Reshaping an antibody against the sulfurtransferase subunit TusB

The target is TusB, a sulfurtransferase complex subunit from Marinobacteraceae: MSCLHILNKAPGEPRFDACLSGLTHGDTLLLIENAVIAVVHNTTDWPEGVKLNVLLDDLEARGLKDAAVGKAWLSVDYPGFVTLTTESEKVVCW

The starting binder is an antibody Fv: VH: QVQLVQSGAEVKKPGASVKVSCKASGYTFTYDYIHWVRQAPGQGLEWMGRIDLFSGYTKYAPRLQDRVTMTRDTSTSTVYMELSSLRSEDTAVYYCARYGVPYNSSDPTTDYWGQGTTVTVSS VL: DVVMTQSPLSLPVTLGQPASISCKSSQSLLAMFGVILLNWFQQRPGQSPRRLIYKASDRASGVPDRFSGSGSGTDFTLKISRVEAEDVGVYYCMQHLKRSRTFGQGTRLEIK

The two are predicted to dock like this:
Amino acid sequence: MSCLHILNKAPGEPRFDACLSGLTHGDTLLLIENAVIAVVHNTTDWPEGVKLNVLLDDLEARGLKDAAVGKAWLSVDYPGFVTLTTESEKVVCW
Amino acid sequence: QVQLVQSGAEVKKPGASVKVSCKASGYTFTYDYIHWVRQAPGQGLEWMGRIDLFSGYTKYAPRLQDRVTMTRDTSTSTVYMELSSLRSEDTAVYYCARYGVPYNSSDPTTDYWGQGTTVTVSS
Amino acid sequence: DVVMTQSPLSLPVTLGQPASISCKSSQSLLAMFGVILLNWFQQRPGQSPRRLIYKASDRASGVPDRFSGSGSGTDFTLKISRVEAEDVGVYYCMQHLKRSRTFGQGTRLEIK
């Protein structure tokens, strides 16, 4: 089952760790809002087999676009966000 | 450059199966889907399903889901579409395609189609 | 399943004149953020299809600006402002609302 996880919690918030525990092989993760700081905050071991996506607008809003260059995250725009939701069998918001 | 190259034409009898390959080359986006679309002679396009190259997850058109299987081999960047219990109405050109998901601005609008594979089902 | 209905099915046009193709969906194709899940494809004779329009109105890479798309909800239009000889072919709308895809029946554009 393909599952999209949408996370708007930053590292250190309880639901951040809960989301990570819920990720399984073949899932997709999208970071939005304050969660995008996790892209440059290198204390998280992201599970293998998970597509890693971050909302570009939220990186830009926090001045993190340049610091995210070369990281393992795919930046997506709003149409990309919509596509992730429509292509996933299940969507979970954290 | 991204290319999708398909296997050659097939002639089959009713009740047989056919397996068409689609090799992706040029560059690898592991997050993309490969779609299969077929077109019977003189007819329109019919979406058959898609496979996620990253996860291997599939979604099939409801009309075909009992007869179609899509798989991938990540080591060769190749997708396979197998259609079983063939009927004369399955005679068609079969296309594989990557038609874009706008994930970022560098290549959100470009689509890539294989050259098509003619499958003929005749008694 | 979402049903996609095109009209006309055959469209003879004089070179240099405009063309207009209608597509109607059985359900709204409007998603979050105002994004519309409707593509237009062109298939020239003997060729693989190619995408012309995505999100109902945005031209795909390399598509001439004489092609435009419009509409929302359930009613969509593809327009060609000045038809050229290379525009001969079949045009399809396609929905990509959740889980499956459906093409319209196709509109065959020809020069009369």

The site mixes charged and hydrophobic surfaces. The heavy chain sits around the target's Lys51, Leu74 and Glu87, while the light chain covers a helix carrying Tyr78, Pro79, Phe81 and Val82. Binder residues are marked HC or LC and numbered sequentially along each chain; unmarked residues belong to TusB. None of these binders has been made or tested, so structures and outcomes alike are predictions. Each trial builds on the running best, initially the starting design.

Q: HC Tyr103, in CDR-H3, rests against Val76. What does HC Tyr103Thr do?

A: Predicted binding is essentially unchanged, and the tyrosine stays. Threonine leans on Leu74 instead, perhaps trading one modest hydrophobic contact for another.

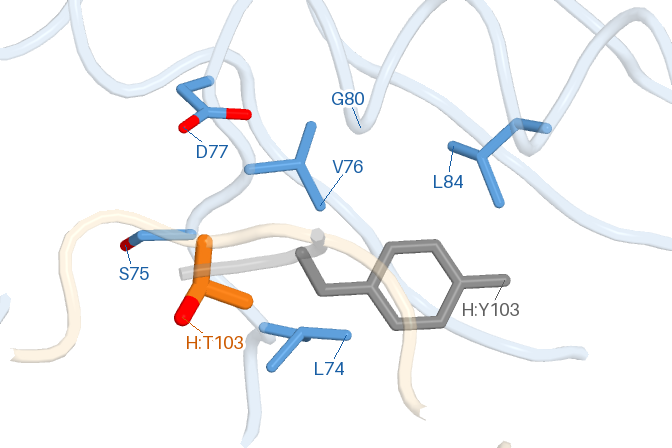
HC Tyr103Thr near Leu74 and Val76, with the old side chain gray, the new one orange and target residues blue. Here and below, any dashes link polar atoms that lie close in one sampled model; the description keeps to bonds found in a majority of the models.

Q: LC Phe33 nestles among Tyr78, Phe81 and Val82, and LC Lys55 lies against Pro79. How does LC Phe33Asn + LC Lys55Asp fare?

A: It is far inferior by the score and is dropped. No reliable bound arrangement emerges. Short polar side chains probably suit this hydrophobic patch poorly, though their effects cannot be separated.

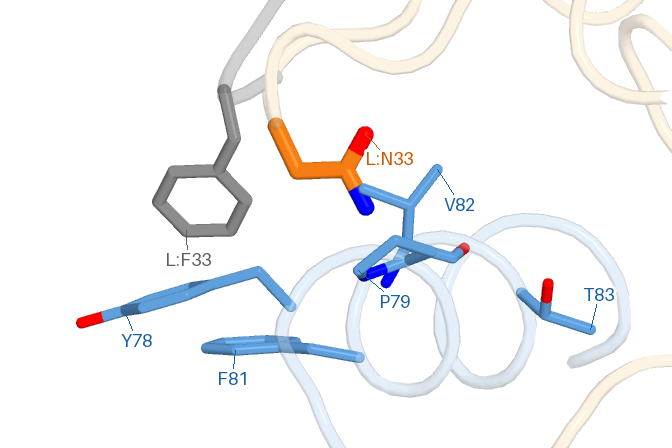
LC Phe33Asn, overlaid on the earlier pose, beside Tyr78, Phe81 and Val82.

Q: HC Tyr33 presses on Glu87, while HC Asn104 grazes Leu74 and Ser75. What follows from HC Tyr33Asp + HC Asn104Asp?

A: Predicted binding is greatly reduced, so neither is kept. The antibody can no longer be placed with confidence. Repulsion is a plausible cause, since the pair adds negative charge near an acidic stretch that includes Glu87.

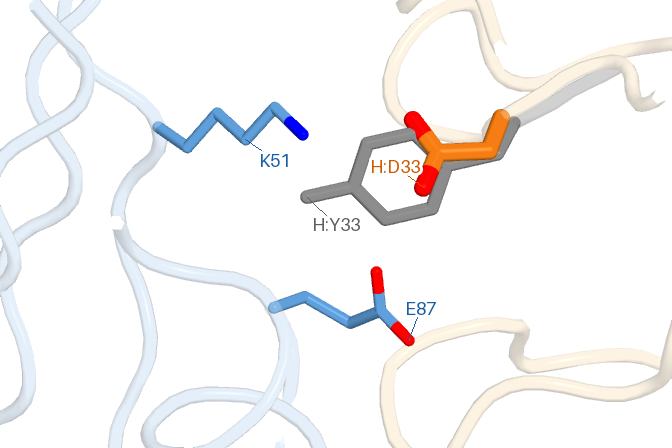
HC Tyr33Asp, overlaid on the earlier pose, with Lys51 and Glu87.

Q: LC Met32 lies against Thr85. What happens with LC Met32Asn?

A: The modelled interaction gets weaker, and methionine remains. Asparagine only brushes Val82, although HC Tyr103 picks up Thr83. The shorter amide probably cannot replace methionine's flexible, nonpolar reach.

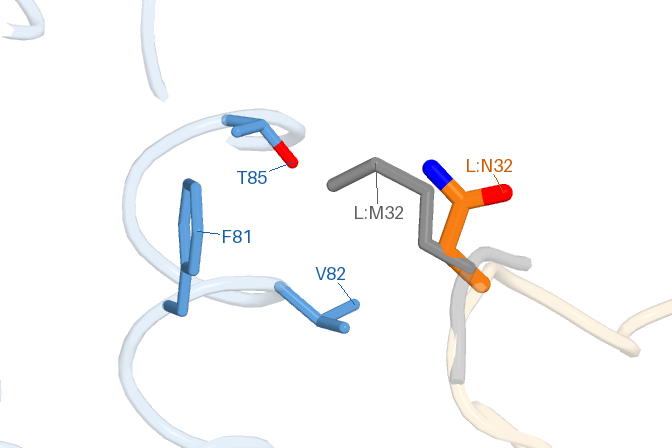
LC Met32Asn with Phe81, Val82 and Thr85.

Q: HC Phe54 covers Gly49, Val50 and Lys51, and LC Phe33 meets Tyr78, Phe81 and Val82. What about HC Phe54Met + LC Phe33Gly?

A: The modelled interaction gets much weaker, and the pair is discarded. The complex has no dependable geometry. Glycine would leave the hydrophobic helix patch uncovered, a likely cost, but the methionine may contribute too.

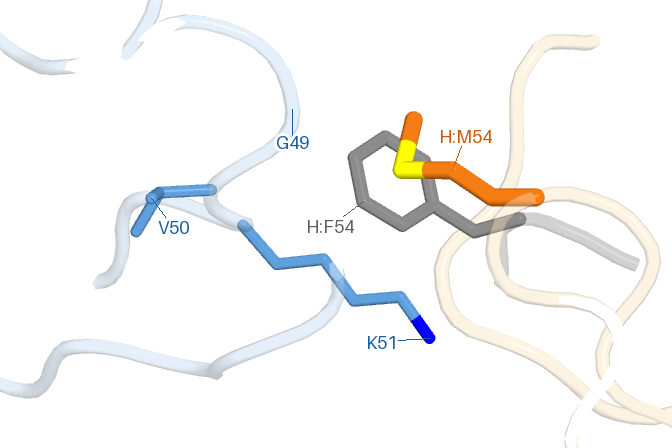
HC Phe54Met beside Gly49, Val50 and Lys51.

Q: HC Tyr57 contacts Met1, Ser2 and Gly26 and hydrogen-bonds to the His25 backbone, while LC His96 skims Thr86. Where does HC Tyr57Asn + LC His96Ser lead?

A: Predicted binding is improved, making this the running best. Both new residues touch their old neighbours only lightly. Elsewhere, HC Tyr103 gains Thr83 and HC Ser105 forms a backbone hydrogen bond to Asp77. Smaller side chains may let CDR-H3 settle closer, though neither substitution can take the credit alone.

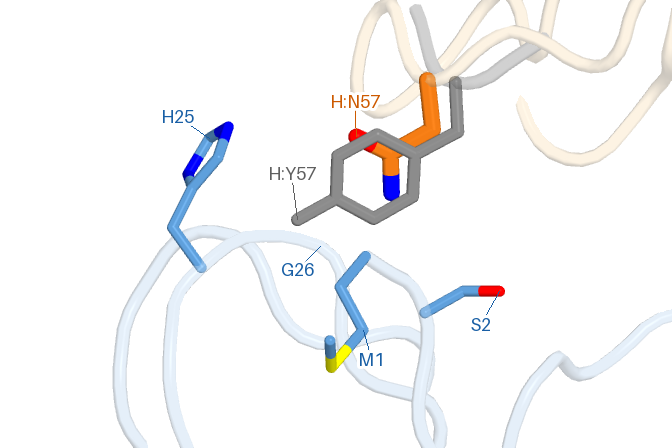
HC Tyr57Asn with Met1, Ser2, His25 and Gly26.

Q: LC Arg99 lies along Glu87 and Glu89. How does LC Arg99Ile compare?

A: It is superior by the score and is carried forward. Isoleucine keeps both contacts and adds Ser88, while LC Met32 reaches Phe81. Arginine was making no salt bridge to these glutamates, so shape may matter more here than charge.

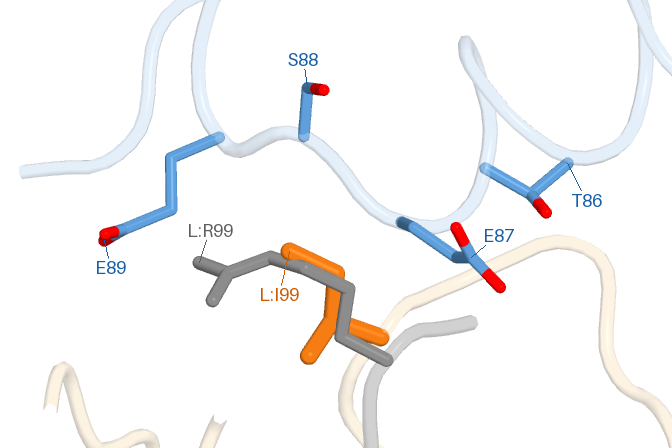
LC Arg99Ile beside Glu87, Ser88 and Glu89.

Q: LC Leu97 has only a glancing contact with Thr86. What is the effect of LC Leu97Asp?

A: Predicted binding holds level, and leucine is retained. Aspartate is just as peripheral, which probably explains the tolerance. LC Leu37 gains a contact with Val82, to no evident benefit.

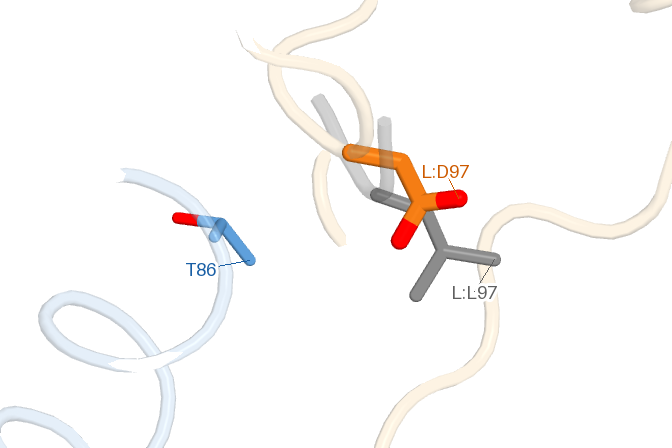
LC Leu97Asp near Thr86.

Q: HC Phe54 still spans Gly49, Val50 and Lys51. What does HC Phe54His bring?

A: The modelled interaction is about as strong as before, so the running best stands. Histidine merely grazes His25 and Gly49, but HC Arg50 gains a hydrogen bond to Ser2, which may offset the lost packing.

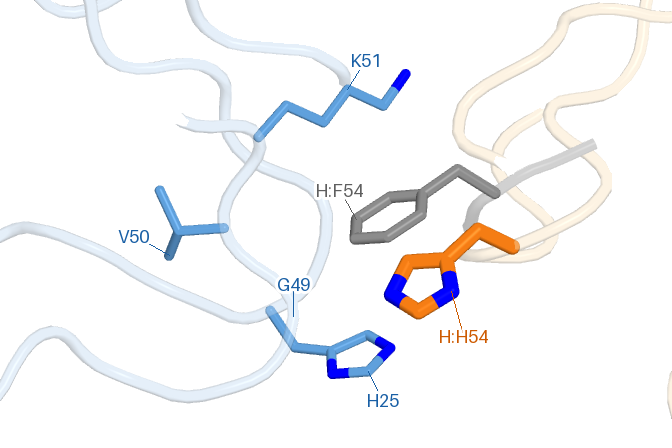
HC Phe54His with His25, Gly49, Val50 and Lys51.

Q: LC Phe33 sits on Tyr78, Phe81 and Val82, and LC Leu37 on Thr86. What comes of LC Phe33Arg + LC Leu37Phe?

A: Predicted binding is sharply reduced, and both are rejected. The binding orientation becomes uncertain, as in both earlier pairs that removed LC Phe33. That pattern suggests the patch needs the nonpolar ring, although a second substitution is present each time.

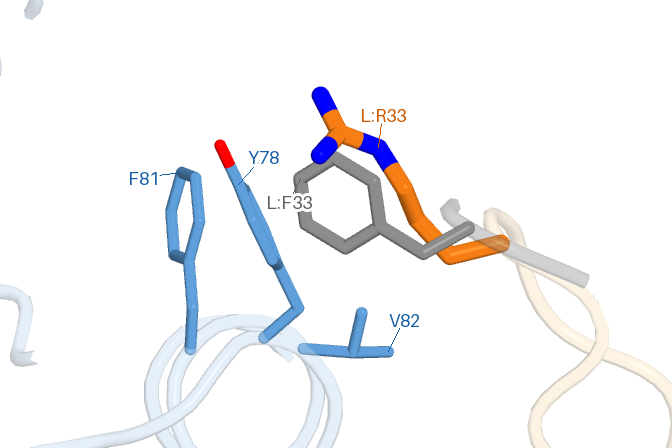
LC Phe33Arg with Tyr78, Phe81 and Val82.

Q: HC Tyr31 contacts Lys51 and Leu74 and bonds to the Leu52 backbone. HC Tyr103 now touches Leu74, Val76, Gly80, Thr83, Leu84 and Glu87, with hydrogen bonds to Glu87 and the Asp77 backbone. How does HC Tyr31Leu + HC Tyr103Asn do?

A: It is far inferior by the score, so both tyrosines stay. Leucine keeps Leu74 and makes a backbone bond to Lys51, but asparagine only skims Leu74 through Asp77, and HC Ser105 loses its Asp77 bond. HC Tyr103 is more engaged than when threonine was tolerated, so losing it may now cost more; the missing Leu52 bond could also count.

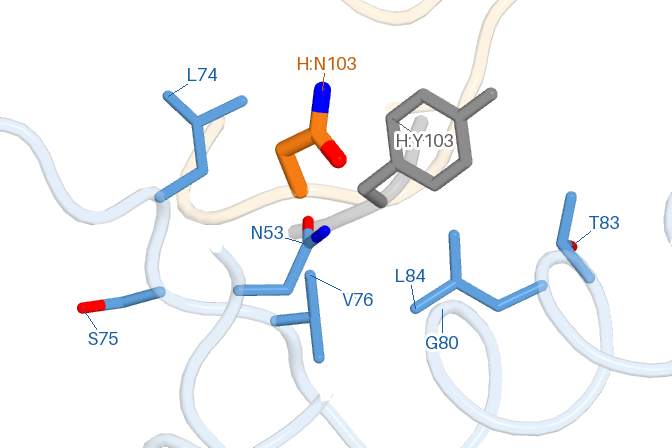
HC Tyr103Asn among Leu74, Val76, Gly80, Thr83 and Leu84.

Q: HC Ser105 bonds through its backbone to Asp77, and LC Lys98 brushes Thr86. What does HC Ser105Thr + LC Lys98Gly change?

A: The modelled interaction gets far weaker, and the pair is set aside. Threonine has no lasting target contact, and HC Tyr103 loses Thr83 and its bonds to Asp77 and Glu87. New light-chain contacts with Val82, Thr85 and Thr86 do not compensate. Either added branching or a more flexible CDR-L3 could be shifting the fit.

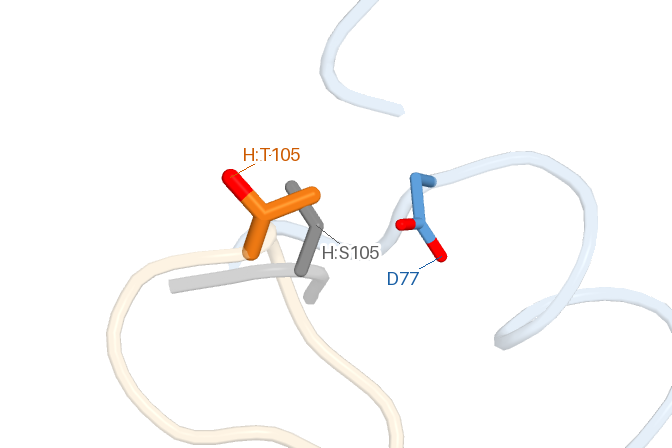
HC Ser105Thr near Asp77.

Q: LC Lys55 now only just reaches Pro79, and LC Arg101 is equally marginal at Thr86. What results from LC Lys55Phe + LC Arg101Gln?

A: The modelled interaction gets stronger, and both join the running best. Phenylalanine rests on Pro79, while glutamine makes no consistent contact. Aromatic rings pair well with proline, which is a likely explanation, but the glutamine may help indirectly.

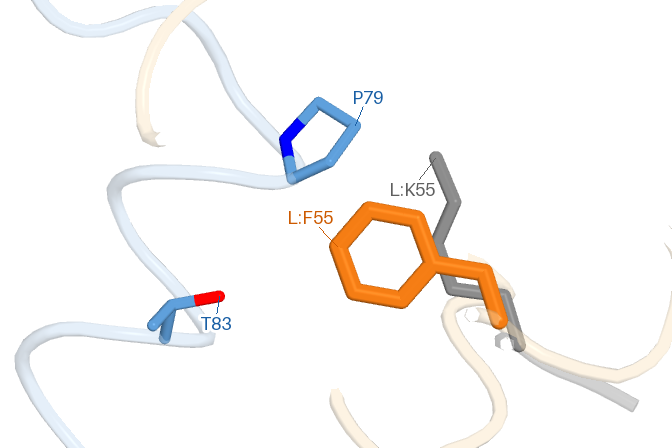
LC Lys55Phe with Pro79 and Thr83.

Q: LC Leu37 leans on Thr86. How does LC Leu37Val fare?

A: Predicted binding is about unchanged, and leucine stays. Valine lightly touches Val82 and Thr86. HC Tyr33 gains a bond to Lys51 and HC Val101 meets Thr83, while HC Tyr103 loses Gly80, so gains and losses may cancel.

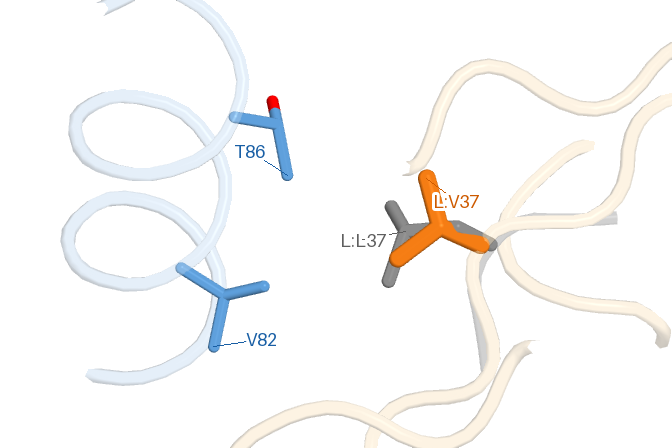
LC Leu37Val beside Val82 and Thr86.

Q: HC Phe54 lies over Gly49, Val50 and Lys51, and HC Pro102 grazes Gly80 and Thr83. What about HC Phe54Trp + HC Pro102Gln?

A: Predicted binding is reduced, and neither is adopted. Tryptophan contacts only Gly49, bonding to its backbone, and glutamine finds no stable partner. HC Arg50 bonds to Ser2, but HC Tyr103 loses its packing against Glu87. The larger ring may fit poorly, or CDR-H3 may miss proline's rigidity.

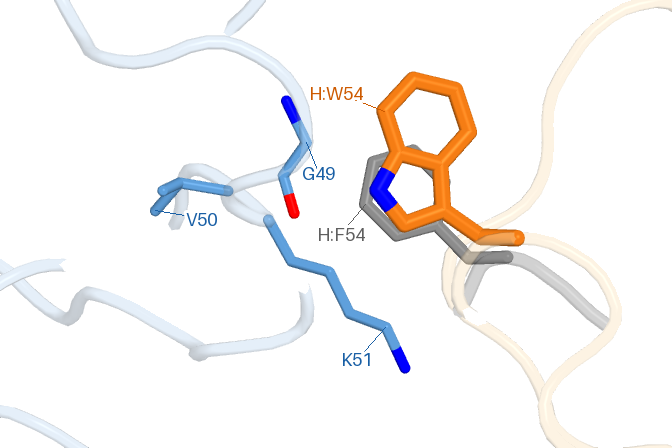
HC Phe54Trp with Gly49, Val50 and Lys51.

Q: LC Ala31 is at the edge of contact with Val82, as is LC Leu97 with Thr86. What does LC Ala31Ile + LC Leu97Asn do?

A: It is inferior by the score and goes no further. Isoleucine settles against Val82 and asparagine stays peripheral, but HC Lys59 loses its salt bridge to Glu89. That distant loss may outweigh the local gain; the contacts do not show why it happens.

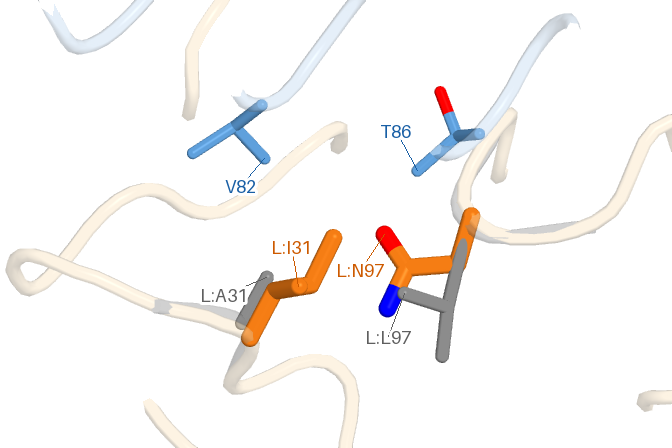
LC Ala31Ile + LC Leu97Asn with Val82 and Thr86.

Q: HC Arg50 hydrogen-bonds to the Glu87 backbone, and HC Asp52 forms a salt bridge with Lys51. What follows from HC Arg50Phe + HC Asp52Thr?

A: Predicted binding is greatly reduced, so the charged pair remains. Phenylalanine scarcely meets Glu87, threonine holds no contact, and LC Ile99 loses Ser88 and Glu89. Neither replacement reproduces the original polar link, which probably accounts for the drop.

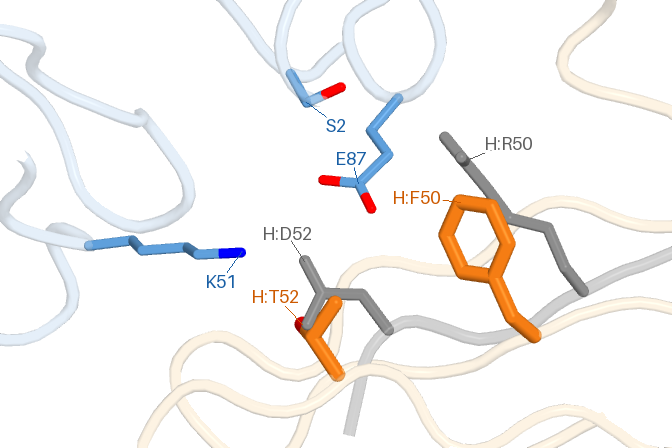
HC Arg50Phe + HC Asp52Thr with Ser2, Lys51 and Glu87.

Q: HC Tyr31 lies against Lys51 and Leu74 and hydrogen-bonds to Lys51 and Leu52, while HC Ser105 has its backbone bond to Asp77. How does HC Tyr31His + HC Ser105Thr compare?

A: It is roughly equal by the score and is not taken up. Histidine keeps the packing without the hydrogen bonds. Threonine keeps the backbone bond, bonds further to Asp77 and nestles against Asp77 and Pro79, perhaps compensating. Since threonine can fit here, suspicion for its earlier poor result shifts toward LC Lys98Gly, although the backgrounds differ.

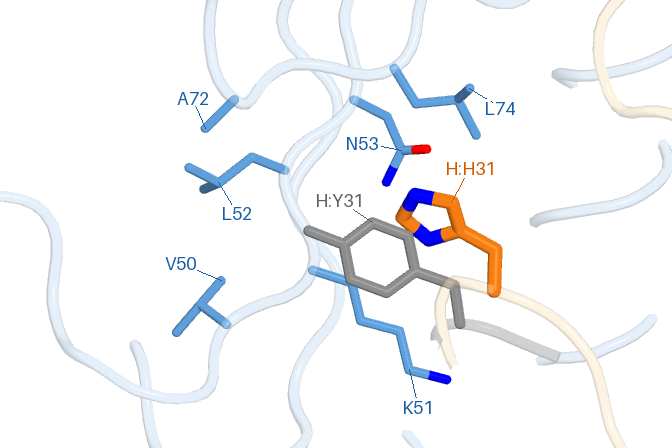
HC Tyr31His beside Lys51, Leu52 and Leu74.

The overall best carries HC Tyr57Asn + LC Lys55Phe + LC His96Ser + LC Arg99Ile + LC Arg101Gln. Its predicted binding is greatly improved over the start, and its interface is modelled with confidence.

Its sequence is: VH: QVQLVQSGAEVKKPGASVKVSCKASGYTFTYDYIHWVRQAPGQGLEWMGRIDLFSGNTKYAPRLQDRVTMTRDTSTSTVYMELSSLRSEDTAVYYCARYGVPYNSSDPTTDYWGQGTTVTVSS VL: DVVMTQSPLSLPVTLGQPASISCKSSQSLLAMFGVILLNWFQQRPGQSPRRLIYFASDRASGVPDRFSGSGSGTDFTLKISRVEAEDVGVYYCMQSLKISQTFGQGTRLEIK

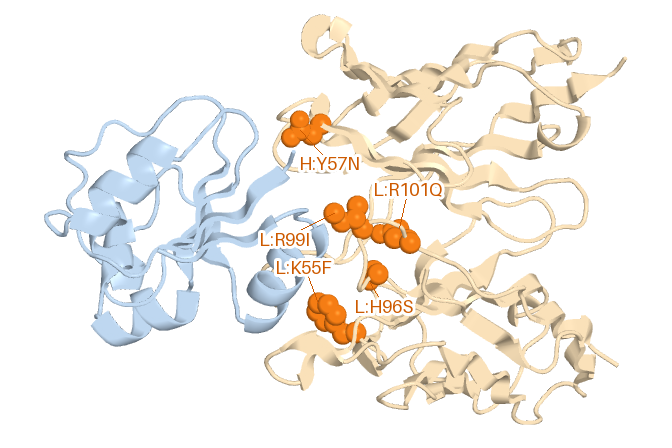
The whole final complex, with TusB pale blue, the binder pale orange and side chains that differ from the start as orange spheres.

The predictions favor a binder that covers the target's helix with nonpolar side chains: aromatic LC Phe33 on Tyr78, Phe81 and Val82, supported by LC Val35 and LC Met32, with LC Phe55 against Pro79. Along Glu87 to Glu89, they prefer branched, hydrophobic LC Ile99 to arginine despite the nearby acids.

On the heavy chain, they favor matched polar partners: HC Asp52 for Lys51, HC Arg50 for the Glu87 backbone and HC Lys59 for Glu89. Rings suit HC 31 and HC 54 near Lys51, with histidine tolerated at either. CDR-H3 does best lying close, with HC Tyr103 reaching from Val76 to Glu87 and HC Asn104 and HC Ser105 bonding to Ser75 and Asp77.

The changes to avoid, judging mostly from paired substitutions, are polar, charged or tiny replacements for LC Phe33, added acids at HC 33 and HC 104, removal of the HC Arg50 and HC Asp52 pair, and anything that loosens CDR-H3 from the target.